Target, small ribosomal subunit protein bS6 from Candidatus Desantisbacteria: MLRNYECVLVLDVVATDEEKEGIIQKIKEMLIQNQGEIEKVEEWGKRALAYSIKKKNEGNYLWLALKGNPELVKDMESYLKLNERILRHLILTRKVPAKIKIQKVKPKEMSANEQR

Starting design, a 66-residue minibinder of three helices: SEEELEEIKREFLIMMADIGNAEDPEIEKLISDNIYEVESMDAKDIKKARKAYKKFYKEVKKLLNQ

The predicted pose of the binder on its target:
Amino acid sequence: MLRNYECVLVLDVVATDEEKEGIIQKIKEMLIQNQGEIEKVEEWGKRALAYSIKKKNEGNYLWLALKGNPELVKDMESYLKLNERILRHLILTRKVPAKIKIQKVKPKEMSANEQR
Amino acid sequence: SEEELEEIKREFLIMMADIGNAEDPEIEKLISDNIYEVESMDAKDIKKARKAYKKFYKEVKKLLNQ
């Protein structure tokens, strides 16, 4: 089953454009092999880290919208953890907000002509 | 505005990503508790989004500085 995810990558600022594209391409390959895909890539650019946890003070941020099965996403996490250019990563499932679910369940069509 | 909302959501996600590798149950819970706020943000309620981010930011500083 394909599911929707958001992924934030925080790359070391020393990572070259080639290395960045290689990371994106590797993720794409893993997803495509299993009927998933990257739907969108947004480059959020270089930013100061919210907190300096290590000796790094900056990161280069990418946001990706993904489709994939949960097991492939686990394999992707393993890759992201092993890549020394990736300082942080976050993978979230995209969910329908509870408020929207409640409104979508509400029948707007009254079906005024009920049949027995 | 939608541009303003996107920036708030982006800042929220940036901070979650910054702390998400900590392998710390308290940090994991903090992220989990706030994921709904990120997913449900609405441009029509920008004040709510800012308040949620400000609250999250304070909690993060408390965990990392204390």

The site lay across the target's strands, where V8, W44, Y61, L90 and L92 offered nonpolar surface bordered by the charged E6 and R47. A target loop carrying L49, A50 and Y51 ran alongside. All structures and outcomes here were computed rather than measured, so experiments might disagree.

## Mutant 1: L13K+A17E+I19F

In the binder's first helix, L13 touched target W44 and L92, A17 touched target V8 and L90, and I19 had no steady partner. Predicted binding was far weaker than for the start, and no reliable pose emerged. Burying charges against nonpolar side chains was probably costly.

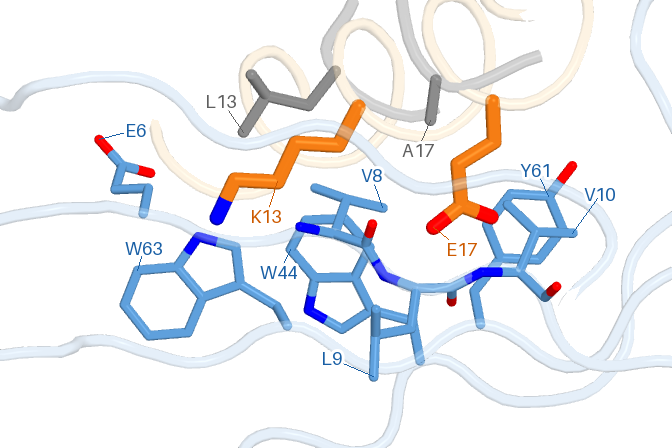
L13K and A17E overlaid on the earlier pose near target V8, W44 and Y61, with old side chains gray, new ones orange and target residues blue. In every panel, a dashed line is a polar contact in that particular model; a bond that most other predictions lack is treated as absent in the text.

## Mutant 2: E11R+D18V

Binder E11 formed a salt bridge with target R47, while D18 lay against the target loop and hydrogen-bonded to Y61 and the A50 backbone. The mutant scored below the start, with its placement uncertain. Arginine may have repelled target R47, and valine's side chain cannot form hydrogen bonds.

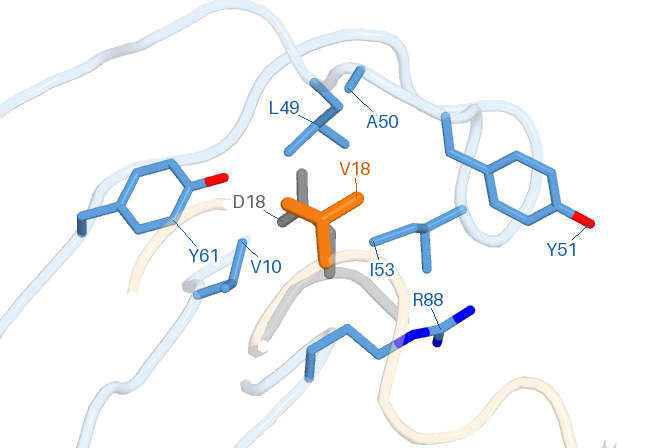
D18V beside target L49, A50 and Y61.

## Mutant 3: K9N+A17Q+I35M

Binder K9 paired with target E6, A17 faced target V8 and L90, and I35, in the second helix, rested on target L92. The calculation strongly disfavored this combination and found no dependable pose. Losing a charge pair and crowding a polar glutamine into alanine's space could both have contributed.

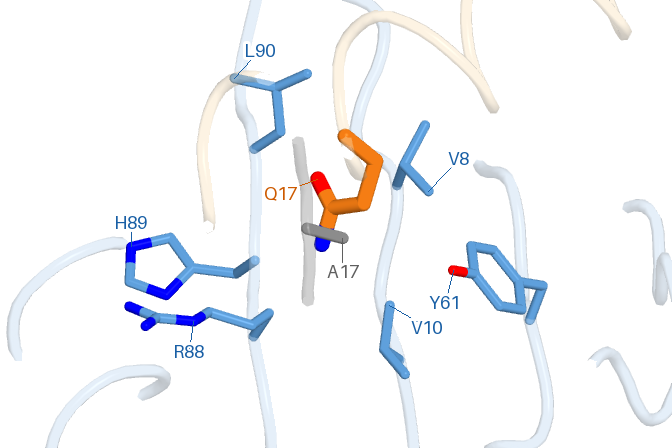
A17Q among target V8, V10 and L90.

## Mutant 4: D18V+I35N+E39K

These substitutions replaced the binder's hydrogen-bonding D18, the I35 on target L92, and the E39 against target K95. Predicted binding was about unchanged, and the start was retained. The binder shifted: V18 reached target V8, V10 and L90, while N35 and K39 made backbone hydrogen bonds to target K95 and I91. These contacts may have offset those lost at the target loop.

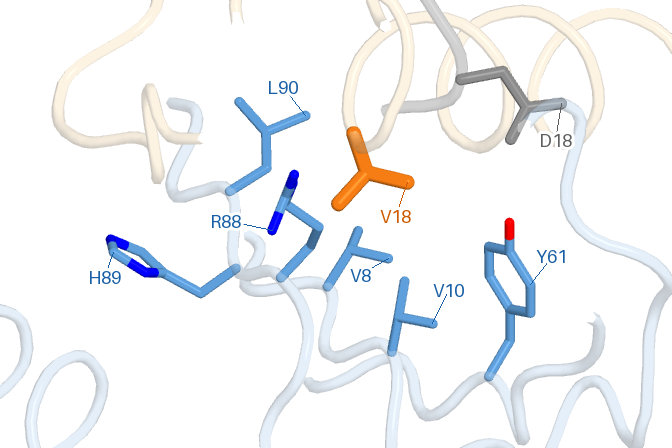
D18V near target V8, V10 and L90, with the old binder overlaid on the new pose.

## Mutant 5: R10I+L13M

Binder R10 and L13 both leaned on target W44, and L13 also met target L92. This pair was expected to reduce affinity. I10 kept the tryptophan contact, but M13 left it for target E6, V8, L90 and L92. The pose moved and the salt bridge to target R47 disappeared, possibly explaining the decline.

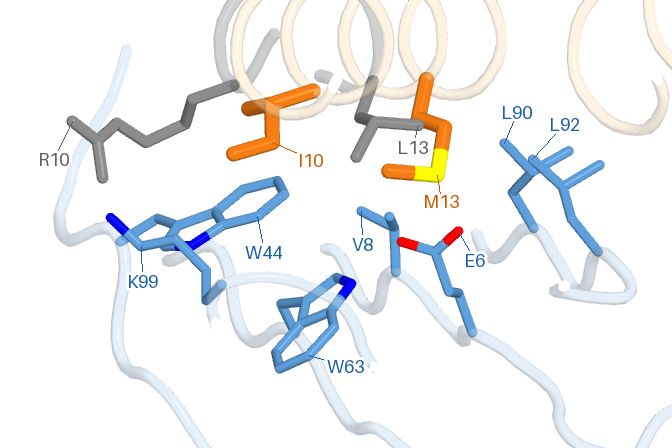
L13M and R10I near target V8, W44 and L92.

## Mutant 6: R10N+K48D

Binder R10 lay on target W44, whereas K48, in the third helix, had no lasting target contact. The mutant scored level with the start and was not adopted. N10 still touched the tryptophan and D48 stayed clear of the target, suggesting that arginine was not essential at position 10.

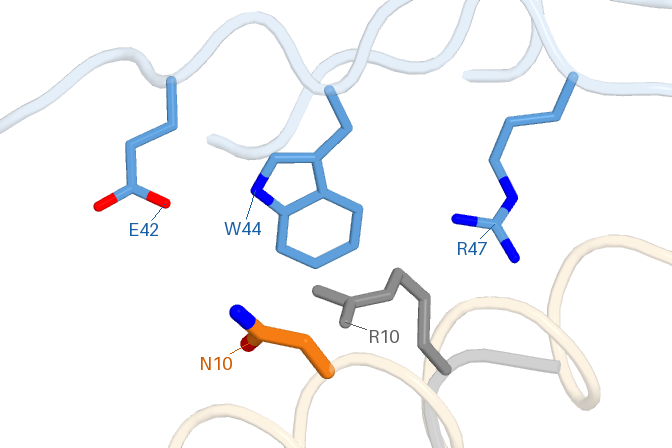
R10N with target E42, W44 and R47.

## Mutant 7: K61R+L64I

Binder K61 and L64, in the third helix, both touched target Y51, and K61 also hydrogen-bonded to it through its backbone. The calculation showed no real preference, so the start remained. R61 lost contact, while I64 met both target A50 and Y51, perhaps an even trade.

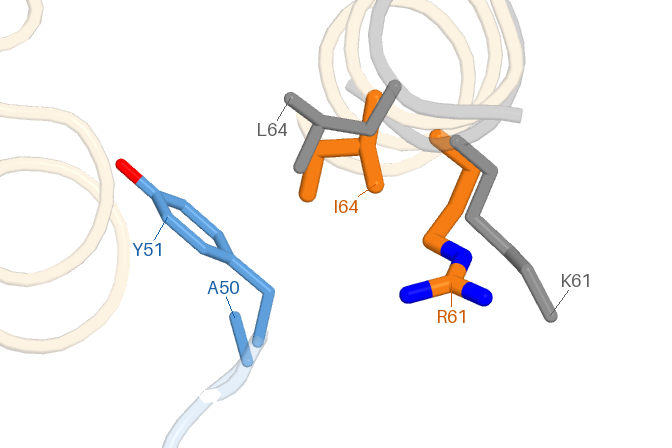
L64I and K61R beside target A50 and Y51.

## Mutant 8: K9R+G20A

Binder K9 formed the salt bridge to target E6, and G20, in the loop after the first helix, had no steady partner. Predicted binding was stronger, making this the best design so far. R9 preserved the bridge, and A20 brushed target R88, H89 and L90. Arginine can engage a carboxylate through two nitrogens and alanine restricts a flexible backbone, so either could have helped.

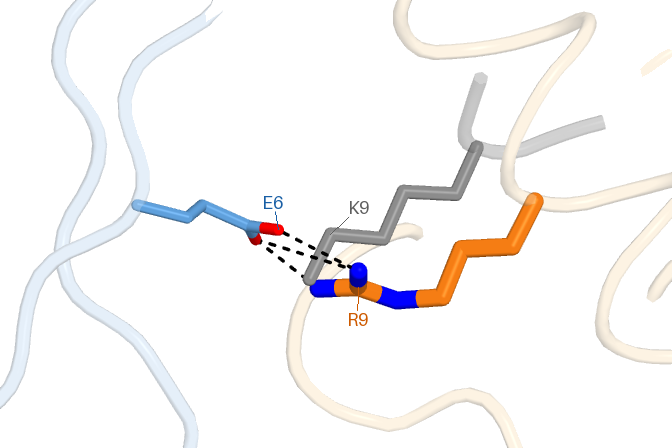
K9R beside target E6.

## Mutant 9: I27L+K47E+L64I

Binder I27, in the second helix, and K47, in the third, lacked steady target contacts, while L64 touched target Y51. The mutant scored far above mutant 8, and all three substitutions were carried forward. L27 grazed target Y51, E47 remained out of contact, and I64 met target A50 and Y51. These modest changes did not explain so large a gain, and L64I had brought no net benefit alongside K61R.

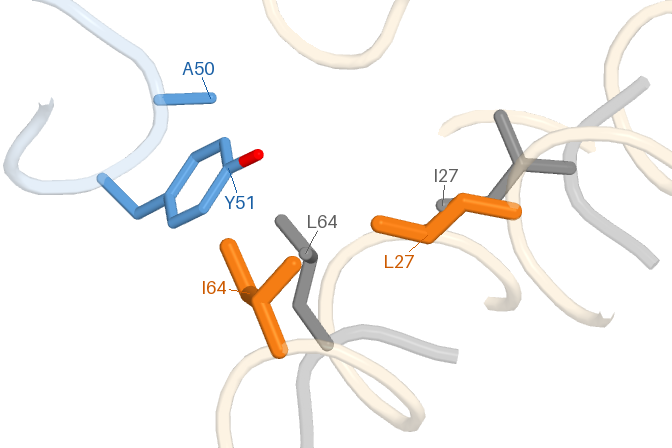
L64I and I27L near target A50 and Y51.

## Mutant 10: L13I+A17I+D18L

In the best design so far, binder L13 touched target W44, A17 touched target V8 and L90, and D18 hydrogen-bonded to target A50, Y61 and R88. The substitutions were expected to reduce affinity sharply. Both isoleucines reached more target residues, but L18 exchanged aspartate's network for a backbone hydrogen bond to target Y51. Extra bulk may have meant crowding rather than a closer fit.

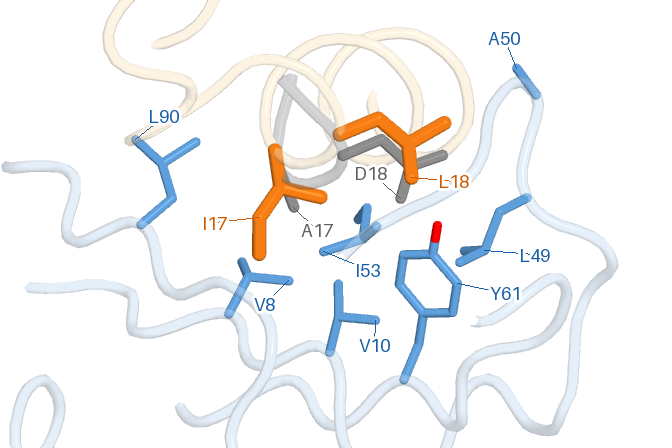
D18L and A17I near target V8, A50, Y61 and L90.

## Mutant 11: I14R+A20V+E39K

Binder I14 nestled against target W44, R47 and Y61. A20 touched target L90 and hydrogen-bonded through its backbone to target R88, while E39 bonded to target T93. This mutant fell far below mutant 9 in the calculation. V20 and K39 kept those hydrogen bonds, but the pose shifted and R14 sat close to target R47. Repulsion between the arginines was a plausible cause.

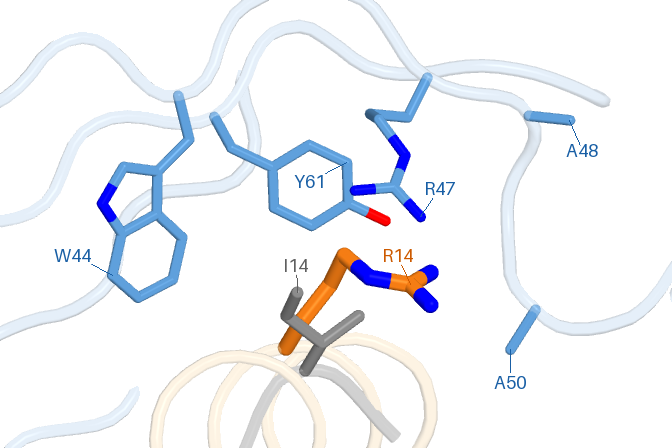
I14R beside target W44, R47 and Y61.

## Mutant 12: E6K+I35L

The binder's own E6 had no steady target contact, and its I35 lay on target L92. Little change in affinity was expected, and neither substitution was kept. K6 remained unengaged and L35 covered the same leucine, so either nonpolar shape seemed acceptable there.

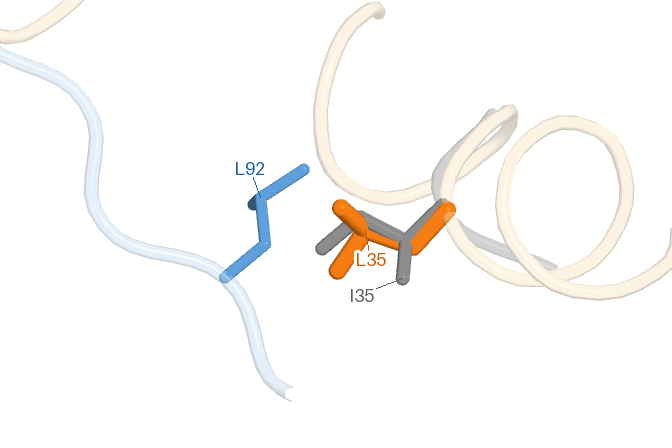
I35L next to target L92.

## Mutant 13: M15L+I31L+E39Q

Binder M15 skimmed target A50, I31 in the second helix made no steady contact, and E39 hydrogen-bonded to target T93. The calculation favored this mutant over mutant 9, and it became the best design so far. L15 still only skimmed target A50, but L31 reached target L90 and Q39 bonded to both the side chain and backbone of target T93. Added nonpolar contact and an amide able to donate and accept hydrogen bonds may each have helped.

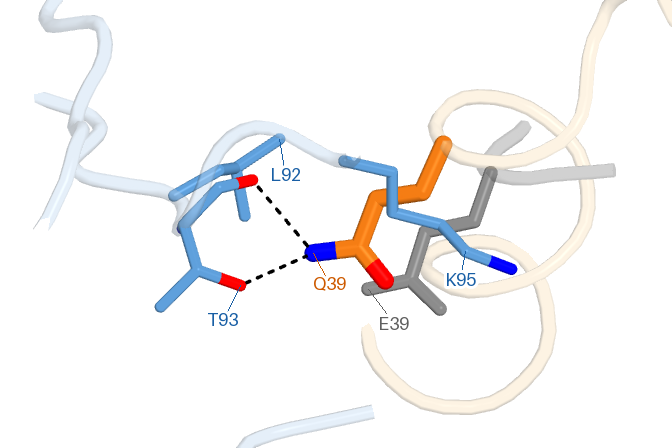
E39Q with target L92, T93 and K95.

## Mutant 14: L13V+N21K

Binder L13 rested on target W44, and the loop residue N21 hydrogen-bonded to the side chain and backbone of target H89. Predicted binding was much weaker than for mutant 13. The shorter V13 touched target V8 instead, and binder L31 lost target L90. K21 gained a salt bridge to target E77, which apparently could not make up for the lost packing and hydrogen bonds.

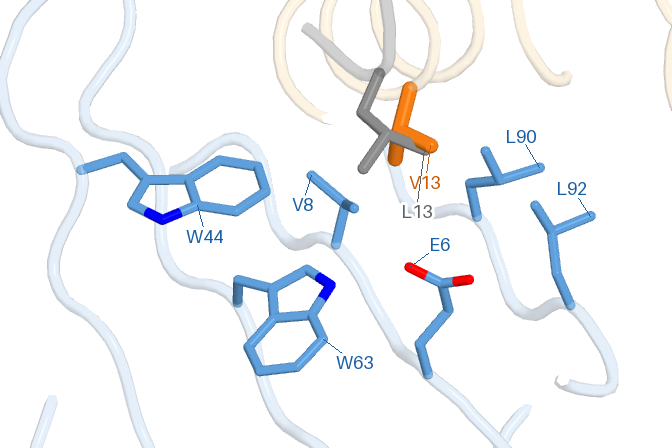
L13V near target V8, W44 and L92.

## Mutant 15: A17I+D18L+L31P

Binder A17 and L31 both contacted target L90, while D18 held its hydrogen bonds to target A50, Y61 and R88. The mutant scored far below mutant 13 and could not be placed reliably. Beyond repeating two substitutions from mutant 10, it introduced a proline that may have disrupted the second helix.

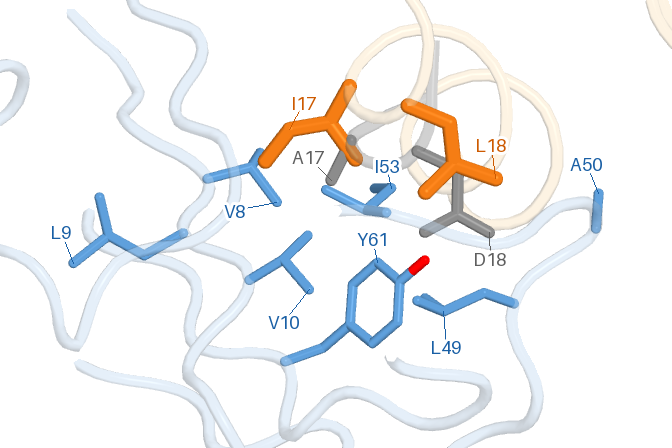
D18L and A17I with target V8, A50 and Y61.

## Mutant 16: I14E+L15W+A17Y

Binder I14 sat against target W44, R47 and Y61, L15 lightly touched target A50, and A17 faced target V8 and L90. A large loss of affinity was predicted, without a trustworthy pose. Glutamate probably suited the aromatic patch poorly despite the nearby arginine, and tyrosine may have been too large for alanine's space.

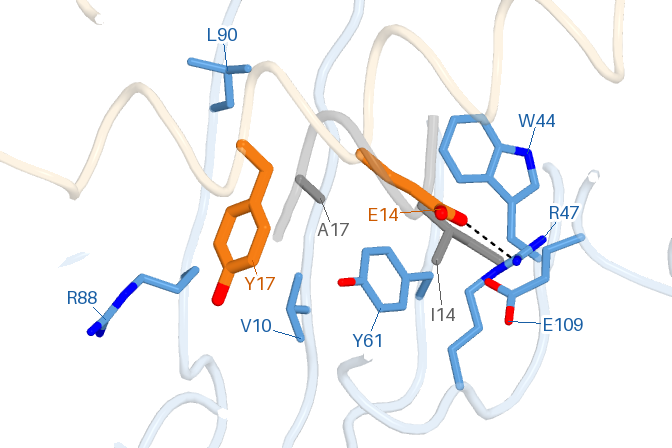
A17Y and I14E near target W44, R47, Y61 and L90.

## Mutant 17: R10F+M16L+A17I

Binder R10 touched target W44, M16 grazed target L90 and L92, and A17 met target V8 and L90. The calculation heavily disfavored the mutant relative to mutant 13. F10 stayed on the tryptophan, L16 contacted target L90, and I17 spread toward target V10 and Y61. The binder shifted, losing its salt bridge to target R47 and hydrogen bond to target A50, perhaps because isoleucine wedged the helix aside.

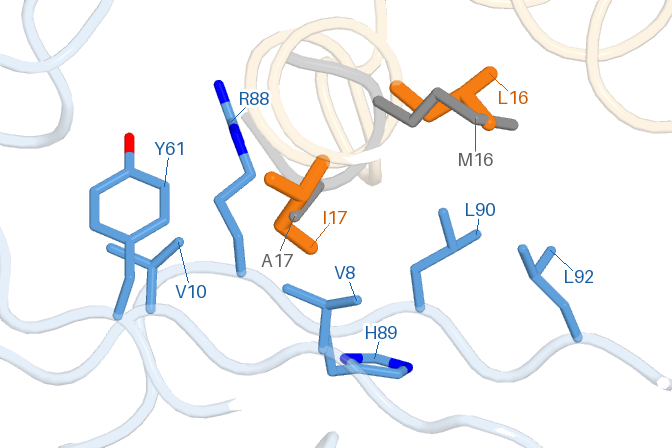
A17I and M16L near target V8, L90 and L92.

## The final design and its interface

Mutant 13 was the best overall, with a confidently modelled interface and predicted binding far stronger than the start's. It carried K9R+M15L+G20A+I27L+I31L+E39Q+K47E+L64I.

Final sequence: SEEELEEIRREFLILMADIANAEDPELEKLLSDNIYEVQSMDAKDIEKARKAYKKFYKEVKKLINQ

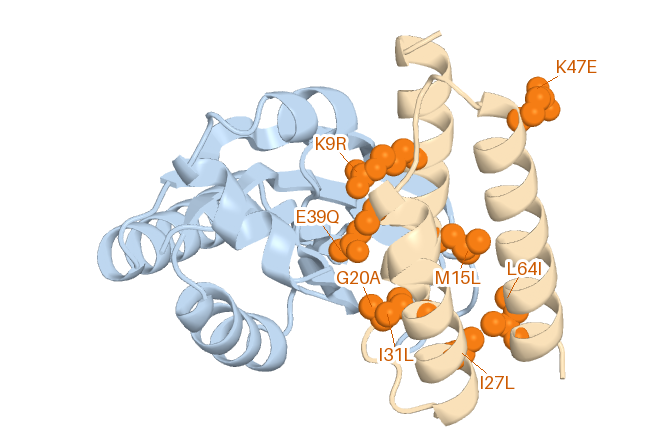
The final complex, with the target pale blue, the binder pale orange and substituted side chains as orange spheres.

The predictions favored a closely fitted nonpolar center: binder L13 and I14 on target W44, a small A17 over target V8 and L90, and aliphatic side chains at 31, 35 and 64 on target L90, L92 and Y51. Around it, they favored binder R9 and E11 opposite the complementary charges of target E6 and R47. Hydrogen bonds from binder D18 to target A50 and Y61, N21 to target H89, and Q39 to target T93 completed the rim, with a small A20 beside target R88.

Every mutant that altered binder position 13 or 14, or enlarged 17, was disfavored, and replacing D18 broke even only in a shifted pose. Since substitutions always came in groups, individual effects remained uncertain. The pattern favored conservative changes around the edge, avoiding extra charge or bulk in the center, positive charge near target R47, and proline within a helix.